Interviewer: The target is a DUF4252 domain-containing protein from Bacteroidales incertae sedis, possibly just one domain of it: MKRIVAIAALLMMALSAYAQSGKEIYNRYSGKKGVSSVYISPTMFGLMKELPDIHIESGDVNFGPIIKTFDGMYILSVEDSAIAADLEKEIGDMVSQGRFELLMEAVEESEKMRIYIVSKGDTVTDFLMLAHEPESASVISISGNMPMAELQKILSEAAE

The starting design is a 69-residue minibinder: RRRFDERDFRFLARLAEEAPNLDFRPYFHRGSDVFRRFLRDSGDPVDVVRAALYFFLGSIRFFVARRRR

Structure prediction before any mutation:
Amino acid sequence: MKRIVAIAALLMMALSAYAQSGKEIYNRYSGKKGVSSVYISPTMFGLMKELPDIHIESGDVNFGPIIKTFDGMYILSVEDSAIAADLEKEIGDMVSQGRFELLMEAVEESEKMRIYIVSKGDTVTDFLMLAHEPESASVISISGNMPMAELQKILSEAAE
Amino acid sequence: RRRFDERDFRFLARLAEEAPNLDFRPYFHRGSDVFRRFLRDSGDPVDVVRAALYFFLGSIRFFVARRRR
């Protein structure tokens, strides 16, 4: 009984540390020279959902419905070669250790852009975009309960 | 504290519409430059979310154009 409880506690601690790895990456890079960063907490998204609809319109694509399914975001924008390389490696490690699925990729010579998701059934729980070149990087991470159908609709509309 | 006006968002919207016709570097650098201004200067998380979604939309369009070719 005591060994089972101790093992369960260790597993819960490991799962909690793993679940926070994205926030730890944000914390490690925010505040460094050459790094611009924003974190939008679940509490802040809760407050934003009480506001009038956030309207995004470009061509035939409407993000209004999917924004209401977000419950967290962090963004890192890096203008430093060494930090950009470090960030690409850390994101790559996080993606390979998690259940991230590569959704889209564009790779030219020294420039890369990749989009990953984590899904649970018909729901996307995590979205991650990494754009990287030798001198800079940009990361957009979104968490929530985004219906796969809404994401597919946005992708289909954007494809036109 | 600074609010971005609709001209800033229209620039991002136009960039997202032009993404299929751009090379990687022109799209990425233009979008990133404007987006860094939003990160640096915005005091409103709504503005940051809007900017991020325009950049995401342009990235999707860029990817789709690459797959088609």

Where does it sit?

Designer: Binder helix 3 lies along a largely hydrophobic surface that includes target Ile56, Phe63, Met113, Met129 and Ala158. Helix 2 covers target strands and approaches Glu79, Glu111 and Glu133, while helix 1 touches a loop. Nothing here is measured: structures and outcomes alike are computed. Each step alters the incumbent, the best design so far, and only an improvement is carried forward.

Interviewer: In helix 2, Phe24 rests on target Glu111, Lys112 and Met113. Hypothetically, would F24V make binding worse or better?

Designer: Worse, by prediction. Valine keeps no steady contact with the target, probably because it is too short to span the gap the ring fills.

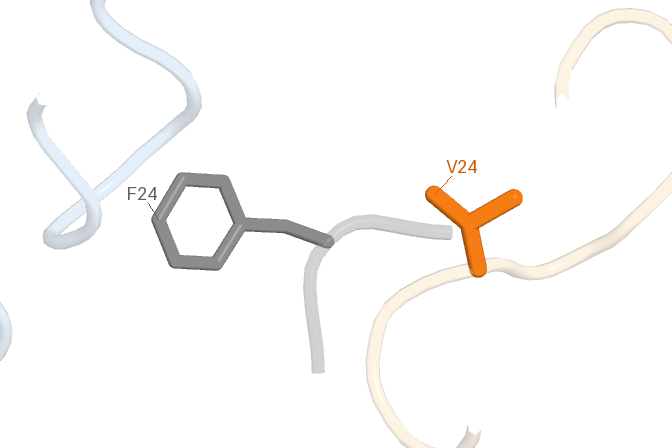
F24V with the old binder overlaid on the new pose, old side chain gray and new orange; target residues, otherwise blue, are too distant to appear. In every panel, a dashed line is a polar contact in that particular model; a bond that most other predictions lack is treated as absent in the text.

Interviewer: Glu17, in helix 1, hydrogen-bonds to the backbone of target Gly59. Describe the predicted consequence of E17Q.

Designer: Decline. Glutamine only grazes target Ser58 and Gly59, and the hydrogen bond goes. A neutral amide may be a poorer acceptor here than a carboxylate.

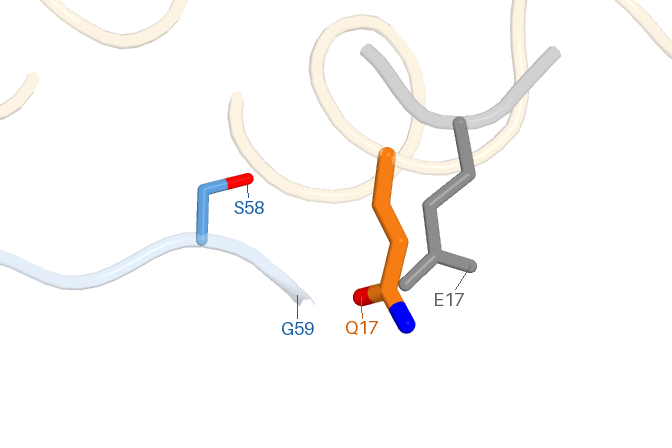
E17Q beside target Ser58 and Gly59.

Interviewer: Leu57, in helix 3, packs against target Val61, Phe63 and Ala158. Is L57D predicted to be harmful or helpful?

Designer: Harmful, apparently. Aspartate retains only target Phe63, and the binder shifts. Placing a charge among these nonpolar side chains likely costs hydration with nothing in return.

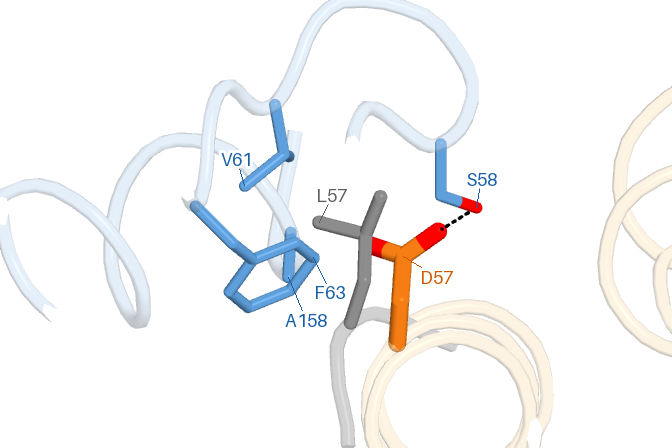
L57D with target Ser58, Val61, Phe63 and Ala158.

Interviewer: The binder's own Phe63, in helix 3, covers target Met104, Glu105, Ala106, Met113, Arg114 and Ile115. Would F63M be worse or better?

Designer: Better, as modelled, so it enters the incumbent. Methionine keeps all those neighbours except Arg114. The contacts don't explain the gain, though a flexible chain may fit the strands more comfortably than a rigid ring.

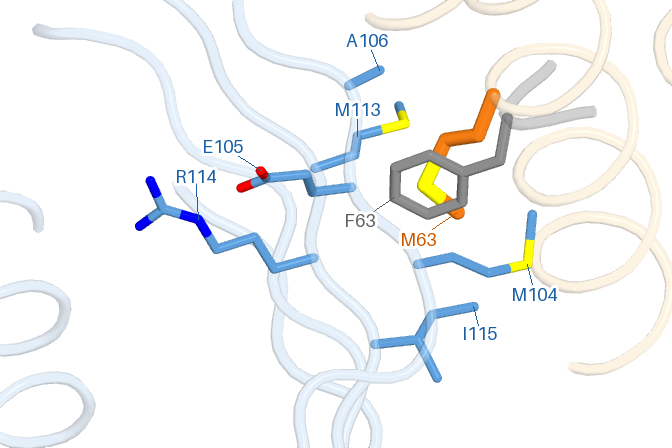
F63M against target Met104, Glu105, Ala106, Met113, Arg114 and Ile115.

Interviewer: Binder Phe24 now touches target Glu108 as well as Glu111, Lys112 and Met113. A verdict on the expected effect of F24H?

Designer: Decline. Histidine merely brushes target Glu108. Taken with valine, this suggests the position needs both size and hydrophobicity, which a smaller, polar ring cannot supply.

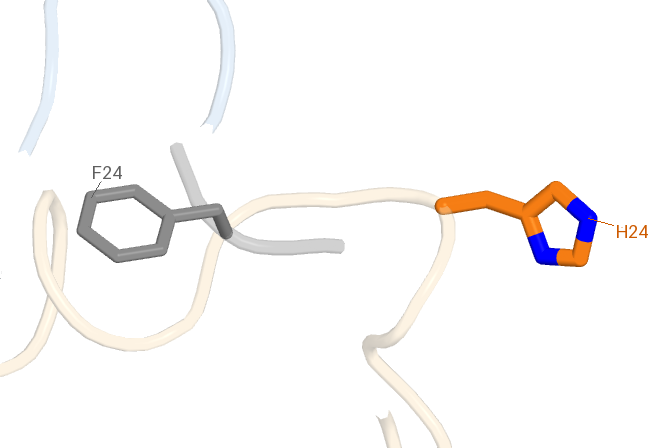
F24H with the old binder overlaid on the new pose and no target residue near enough to draw.

Interviewer: In this incumbent, Leu57 contacts target Val61 and Ala158. Is L57Y harmful or helpful?

Designer: Helpful, the prediction says, and it is kept. Tyrosine adds packing on target Ile54, Ile56, Phe63 and Ile154, and hydrogen-bonds to the backbone of Glu157 and Ala158. The ring seems to fill space that leucine leaves empty, while its hydroxyl finds polar partners.

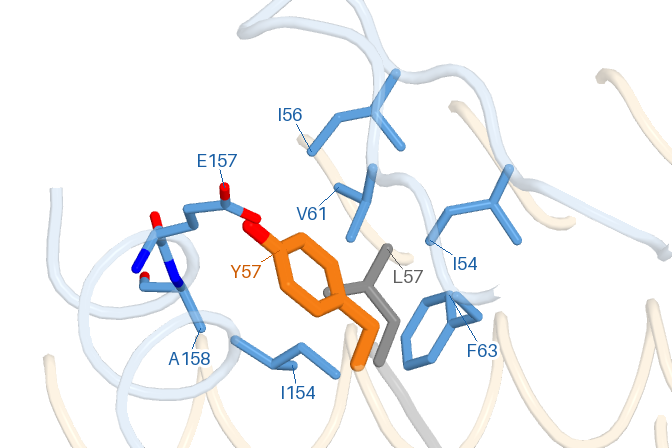
L57Y among target Ile54, Ile56, Val61, Phe63, Ile154, Glu157 and Ala158.

Interviewer: Tyr57 holds that pocket, and Val49, earlier in helix 3, sits on target Ile40, Phe45 and Pro52. Would V49I+Y57P make binding worse or better?

Designer: Far worse, by prediction, with no reliable placement of the binder. Proline is the natural suspect, since it removes the ring and disrupts helical hydrogen bonding, but this step cannot separate the two changes.

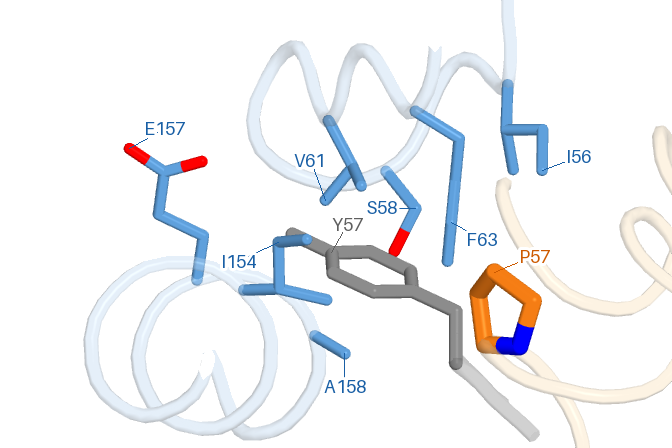
Y57P with target Ile56, Ser58, Val61, Phe63, Ile154, Glu157 and Ala158.

Interviewer: Leu39, in helix 2, lies on target Ile75 and Ser77. Sum up the computed effect of L39K.

Designer: Decline, and a steep one. Lysine leaves both and hardly reaches target Val35 and Ser36. Its charged tip presumably prefers water to this uncharged strand surface.

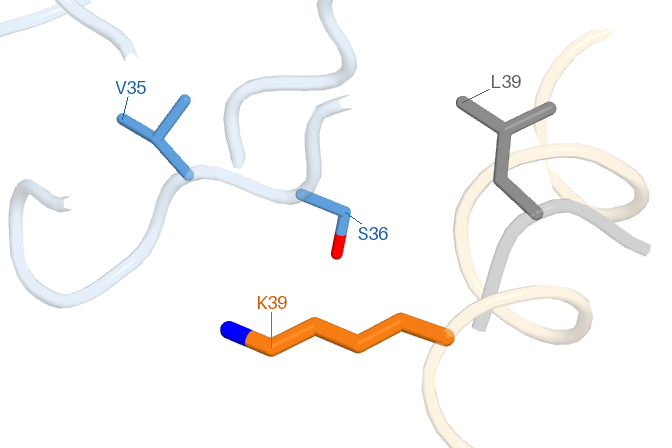
L39K near target Val35 and Ser36, with the old binder overlaid on the new pose.

Interviewer: Nearby, binder Arg36 forms a salt bridge with target Glu79 and a hydrogen bond with Ser136. Is R36L harmful or helpful?

Designer: Harmful, it appears from the model. The pose moves, and leucine settles on target Ser36. It can make neither polar interaction, and those may help hold helix 2 in position.

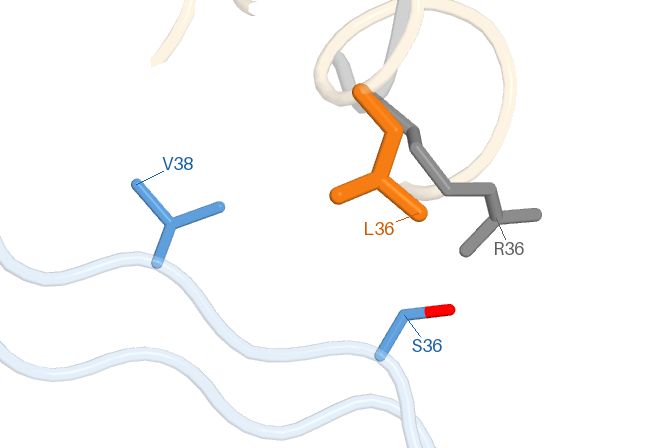
R36L near target Ser36 and Val38, with the old binder overlaid on the new pose.

Interviewer: Phe55, in helix 3, packs on target Met113, Met129 and Ala131. Hypothetically, is binding worse or better with F55K?

Designer: Much worse, as computed. Lysine trades that patch for target Ile140, the binder shifts, and its Glu17 loses hold of target Glu57. The methionines probably want a broad nonpolar face and offer nothing to a charge.

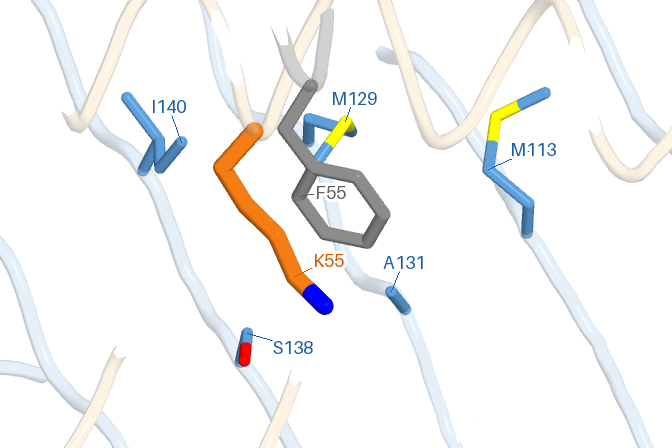
F55K with target Met113, Met129, Ala131, Ser138 and Ile140.

Interviewer: Back to binder Tyr57, with its hydrophobic pocket and backbone hydrogen bonds. What is the predicted consequence of Y57M?

Designer: Decline. Methionine keeps target Ile54, Ile56 and Val61 but loses Phe63, Ile154, Ala158 and the hydrogen bonds. As with leucine, hydrophobicity alone seems to satisfy only part of this pocket.

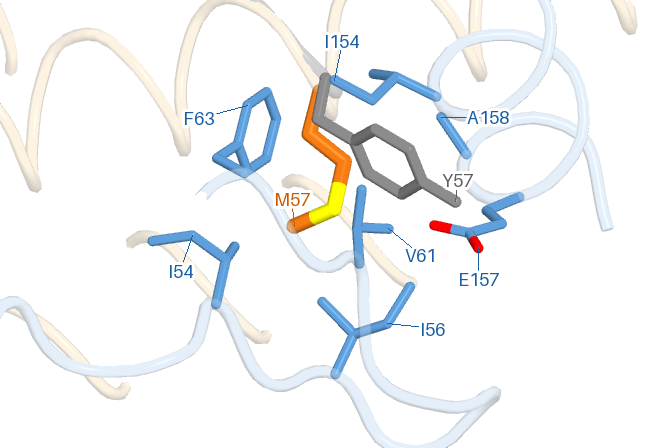
Y57M among target Ile54, Ile56, Val61, Phe63, Ile154, Glu157 and Ala158.

Interviewer: Phe35, in helix 2, touches target Ile75, Ser138 and Ile140. Is F35L expected to harm or help?

Designer: Neither, apparently, so phenylalanine stays. Leucine barely reaches target Ile75, but binder Arg36 picks up target Ser77, and binder Leu39 gains target Ser36. Those may compensate, or the ring may contribute little.

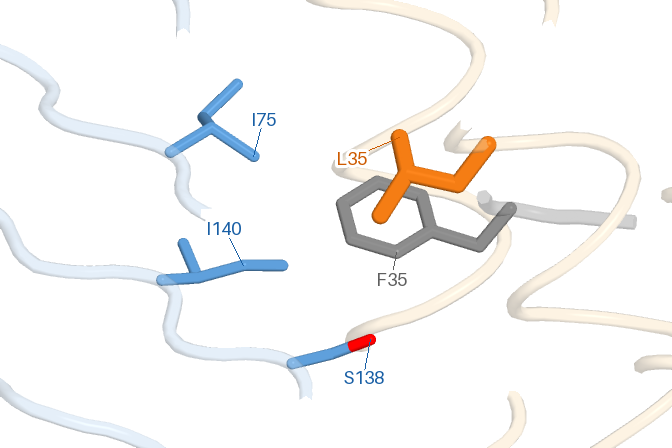
F35L beside target Ile75, Ser138 and Ile140.

Interviewer: Ile60, in helix 3, meets target Met104, Ile115, Leu155 and Ala158. Would I60L be worse or better?

Designer: Neither, by prediction, and the incumbent stands. Leucine keeps target Leu155 and Ala158 and lets the others go. The spot seems to tolerate either branching pattern in a nonpolar side chain of this size.

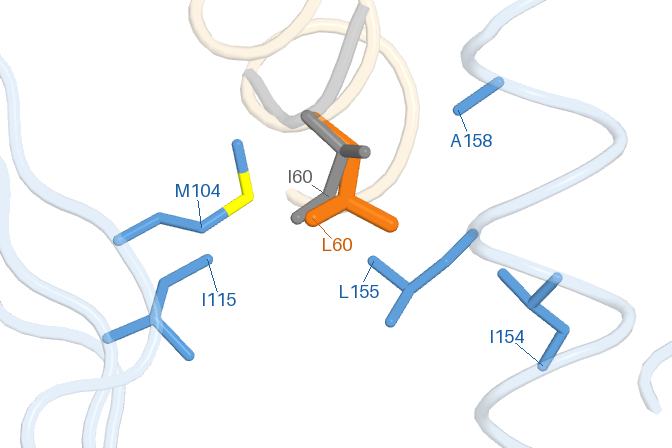
I60L with target Met104, Ile115, Ile154, Leu155 and Ala158.

Interviewer: Binder Met63 lies across target Met104, Glu105, Ala106, Met113 and Ile115. How would you sum up M63G?

Designer: A large predicted decline. Glycine scarcely touches target Met104 and Met113, and binder Phe24 slips off target Ala106, Val107 and Glu108. Removing the side chain likely leaves a hollow, and glycine may also loosen the helix.

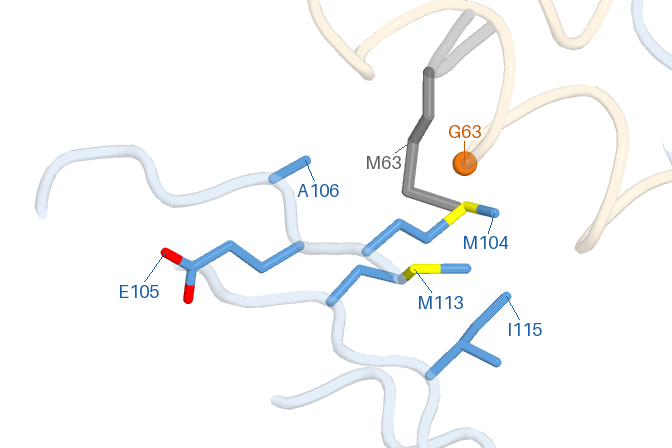
M63G facing target Met104, Glu105, Ala106, Met113 and Ile115.

Interviewer: Arg61, in helix 3, packs against target Ile56 and Ala158. Is R61Y harmful or helpful?

Designer: Very harmful in the prediction, which no longer settles on a trustworthy pose. That leaves no contacts to explain it. Possibly a rigid ring cannot fit where arginine bends toward solvent.

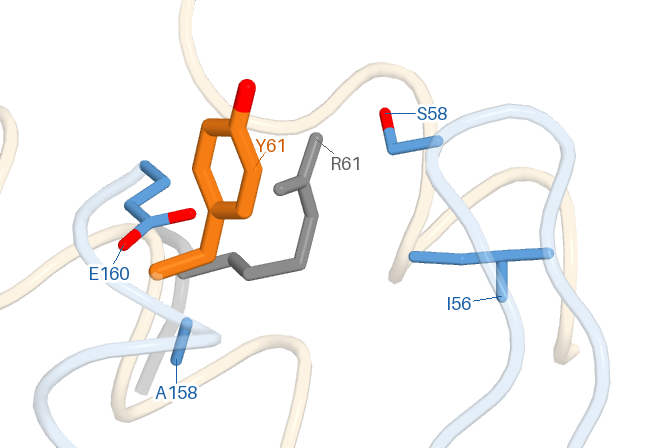
R61Y overlaid on the earlier pose, with target Ile56, Ser58, Ala158 and Glu160.

Interviewer: Ser59, also in helix 3, sits against target Met113. Would S59R make binding worse or better?

Designer: Far worse, as modelled. Arginine reaches target Met129 and Ala131 and forms a salt bridge with Glu133, but the pose shifts and binder Phe24 loses target Ala106, Val107 and Glu108. There is probably too little room, and the new bridge doesn't repay the disturbance.

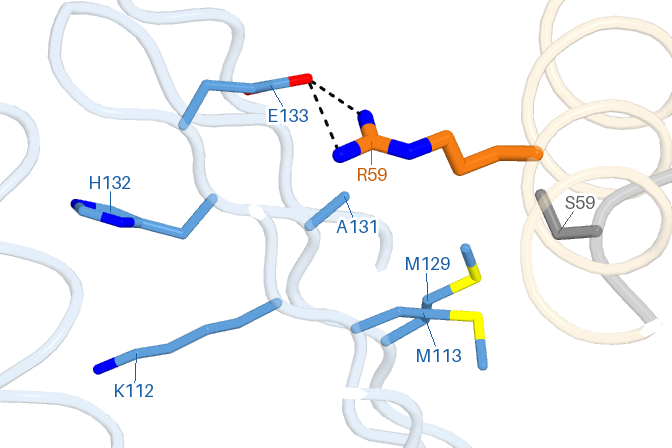
S59R with target Lys112, Met113, Met129, Ala131, His132 and Glu133.

Interviewer: In helix 2, Phe28 contacts target Glu111, Met113, Ala131, His132 and Glu133, while Leu39 rests on target Ile75 and Ser77. A verdict on F28L+L39I?

Designer: Improvement, by prediction, and both join the incumbent. Leu28 keeps target Glu111, Ala131 and Glu133. Ile39 adds target Ser36 to its old partners, and binder Val48 gains target Ile40. Helix 2 may seat more comfortably, but neither change can be credited alone.

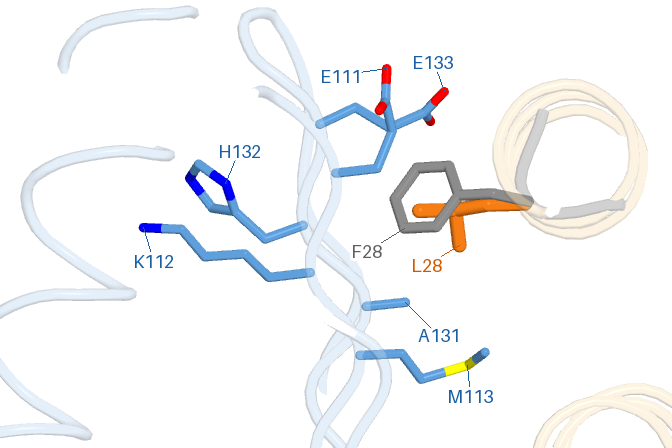
F28L with target Glu111, Lys112, Met113, Ala131, His132 and Glu133.

Interviewer: Ala13, in helix 1, just brushes target His55 and Ile56, and Ser32, in helix 2, grazes target Ala131 and Glu133. Is A13E+S32R harmful or helpful?

Designer: Harmful, going by the model. Glu13 packs on target His55 and Ile56, while Arg32 forms salt bridges with target Glu79 and Glu133 and hydrogen-bonds to Ser136. Binder Arg36 loses its own bond to Ser136, so the arginines may compete, though either change could be responsible.

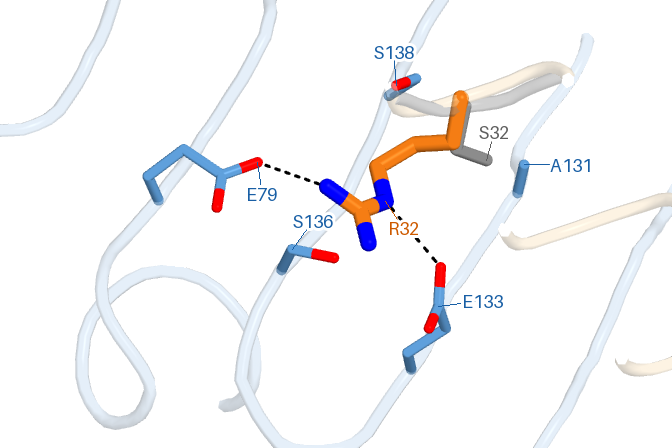
S32R with target Glu79, Ala131, Glu133, Ser136 and Ser138.

Interviewer: Val64, late in helix 3, touches target Ala159. Hypothetically, would V64I be worse or better?

Designer: About the same, as computed, so valine remains. Isoleucine adds target Met104 and Ala158, but binder Ile60 loses target Ile115. The gain and loss may cancel.

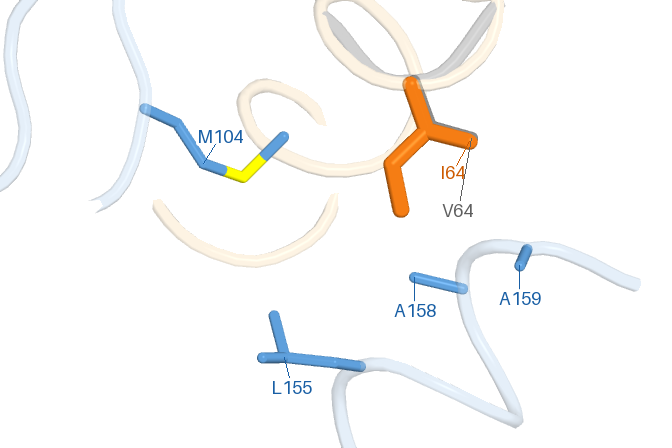
V64I with target Met104, Leu155, Ala158 and Ala159.

Interviewer: Which design comes out best overall?

Designer: The one carrying F28L+L39I+L57Y+F63M. It is predicted to bind far better than the start, with a confidently modelled interface. Its sequence is: RRRFDERDFRFLARLAEEAPNLDFRPYLHRGSDVFRRFIRDSGDPVDVVRAALYFFYGSIRFMVARRRR

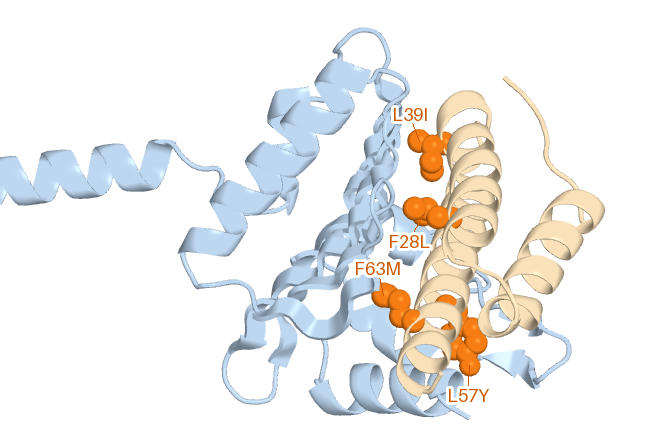
The final complex, with the target pale blue, the binder pale orange and side chains differing from the start as orange spheres.

Interviewer: So what does this target want from a binder?

Designer: The predictions favor a hydrophobic face on helix 3. Tyrosine at binder position 57 combines packing around target Ile56, Phe63 and Ile154 with backbone hydrogen bonds. Position 55 favors phenylalanine over lysine, 63 favors methionine, and 59 probably needs to stay small. Position 61 prefers arginine to tyrosine.

On helix 2, they favor a large hydrophobic ring at 24, the pairing of Leu28 with Ile39, and Arg36 opposite target Glu79. Helix 1 does better with glutamate than glutamine at 17. Positions 35, 60 and 64 tolerate the conservative swaps tried.

The predictions argue against charges at binder positions 39, 55 and 57, against emptying 63, and probably against proline within helix 3. They also caution against chasing salt bridges at the expense of existing contacts, since both variants that add one through a new arginine fare worse.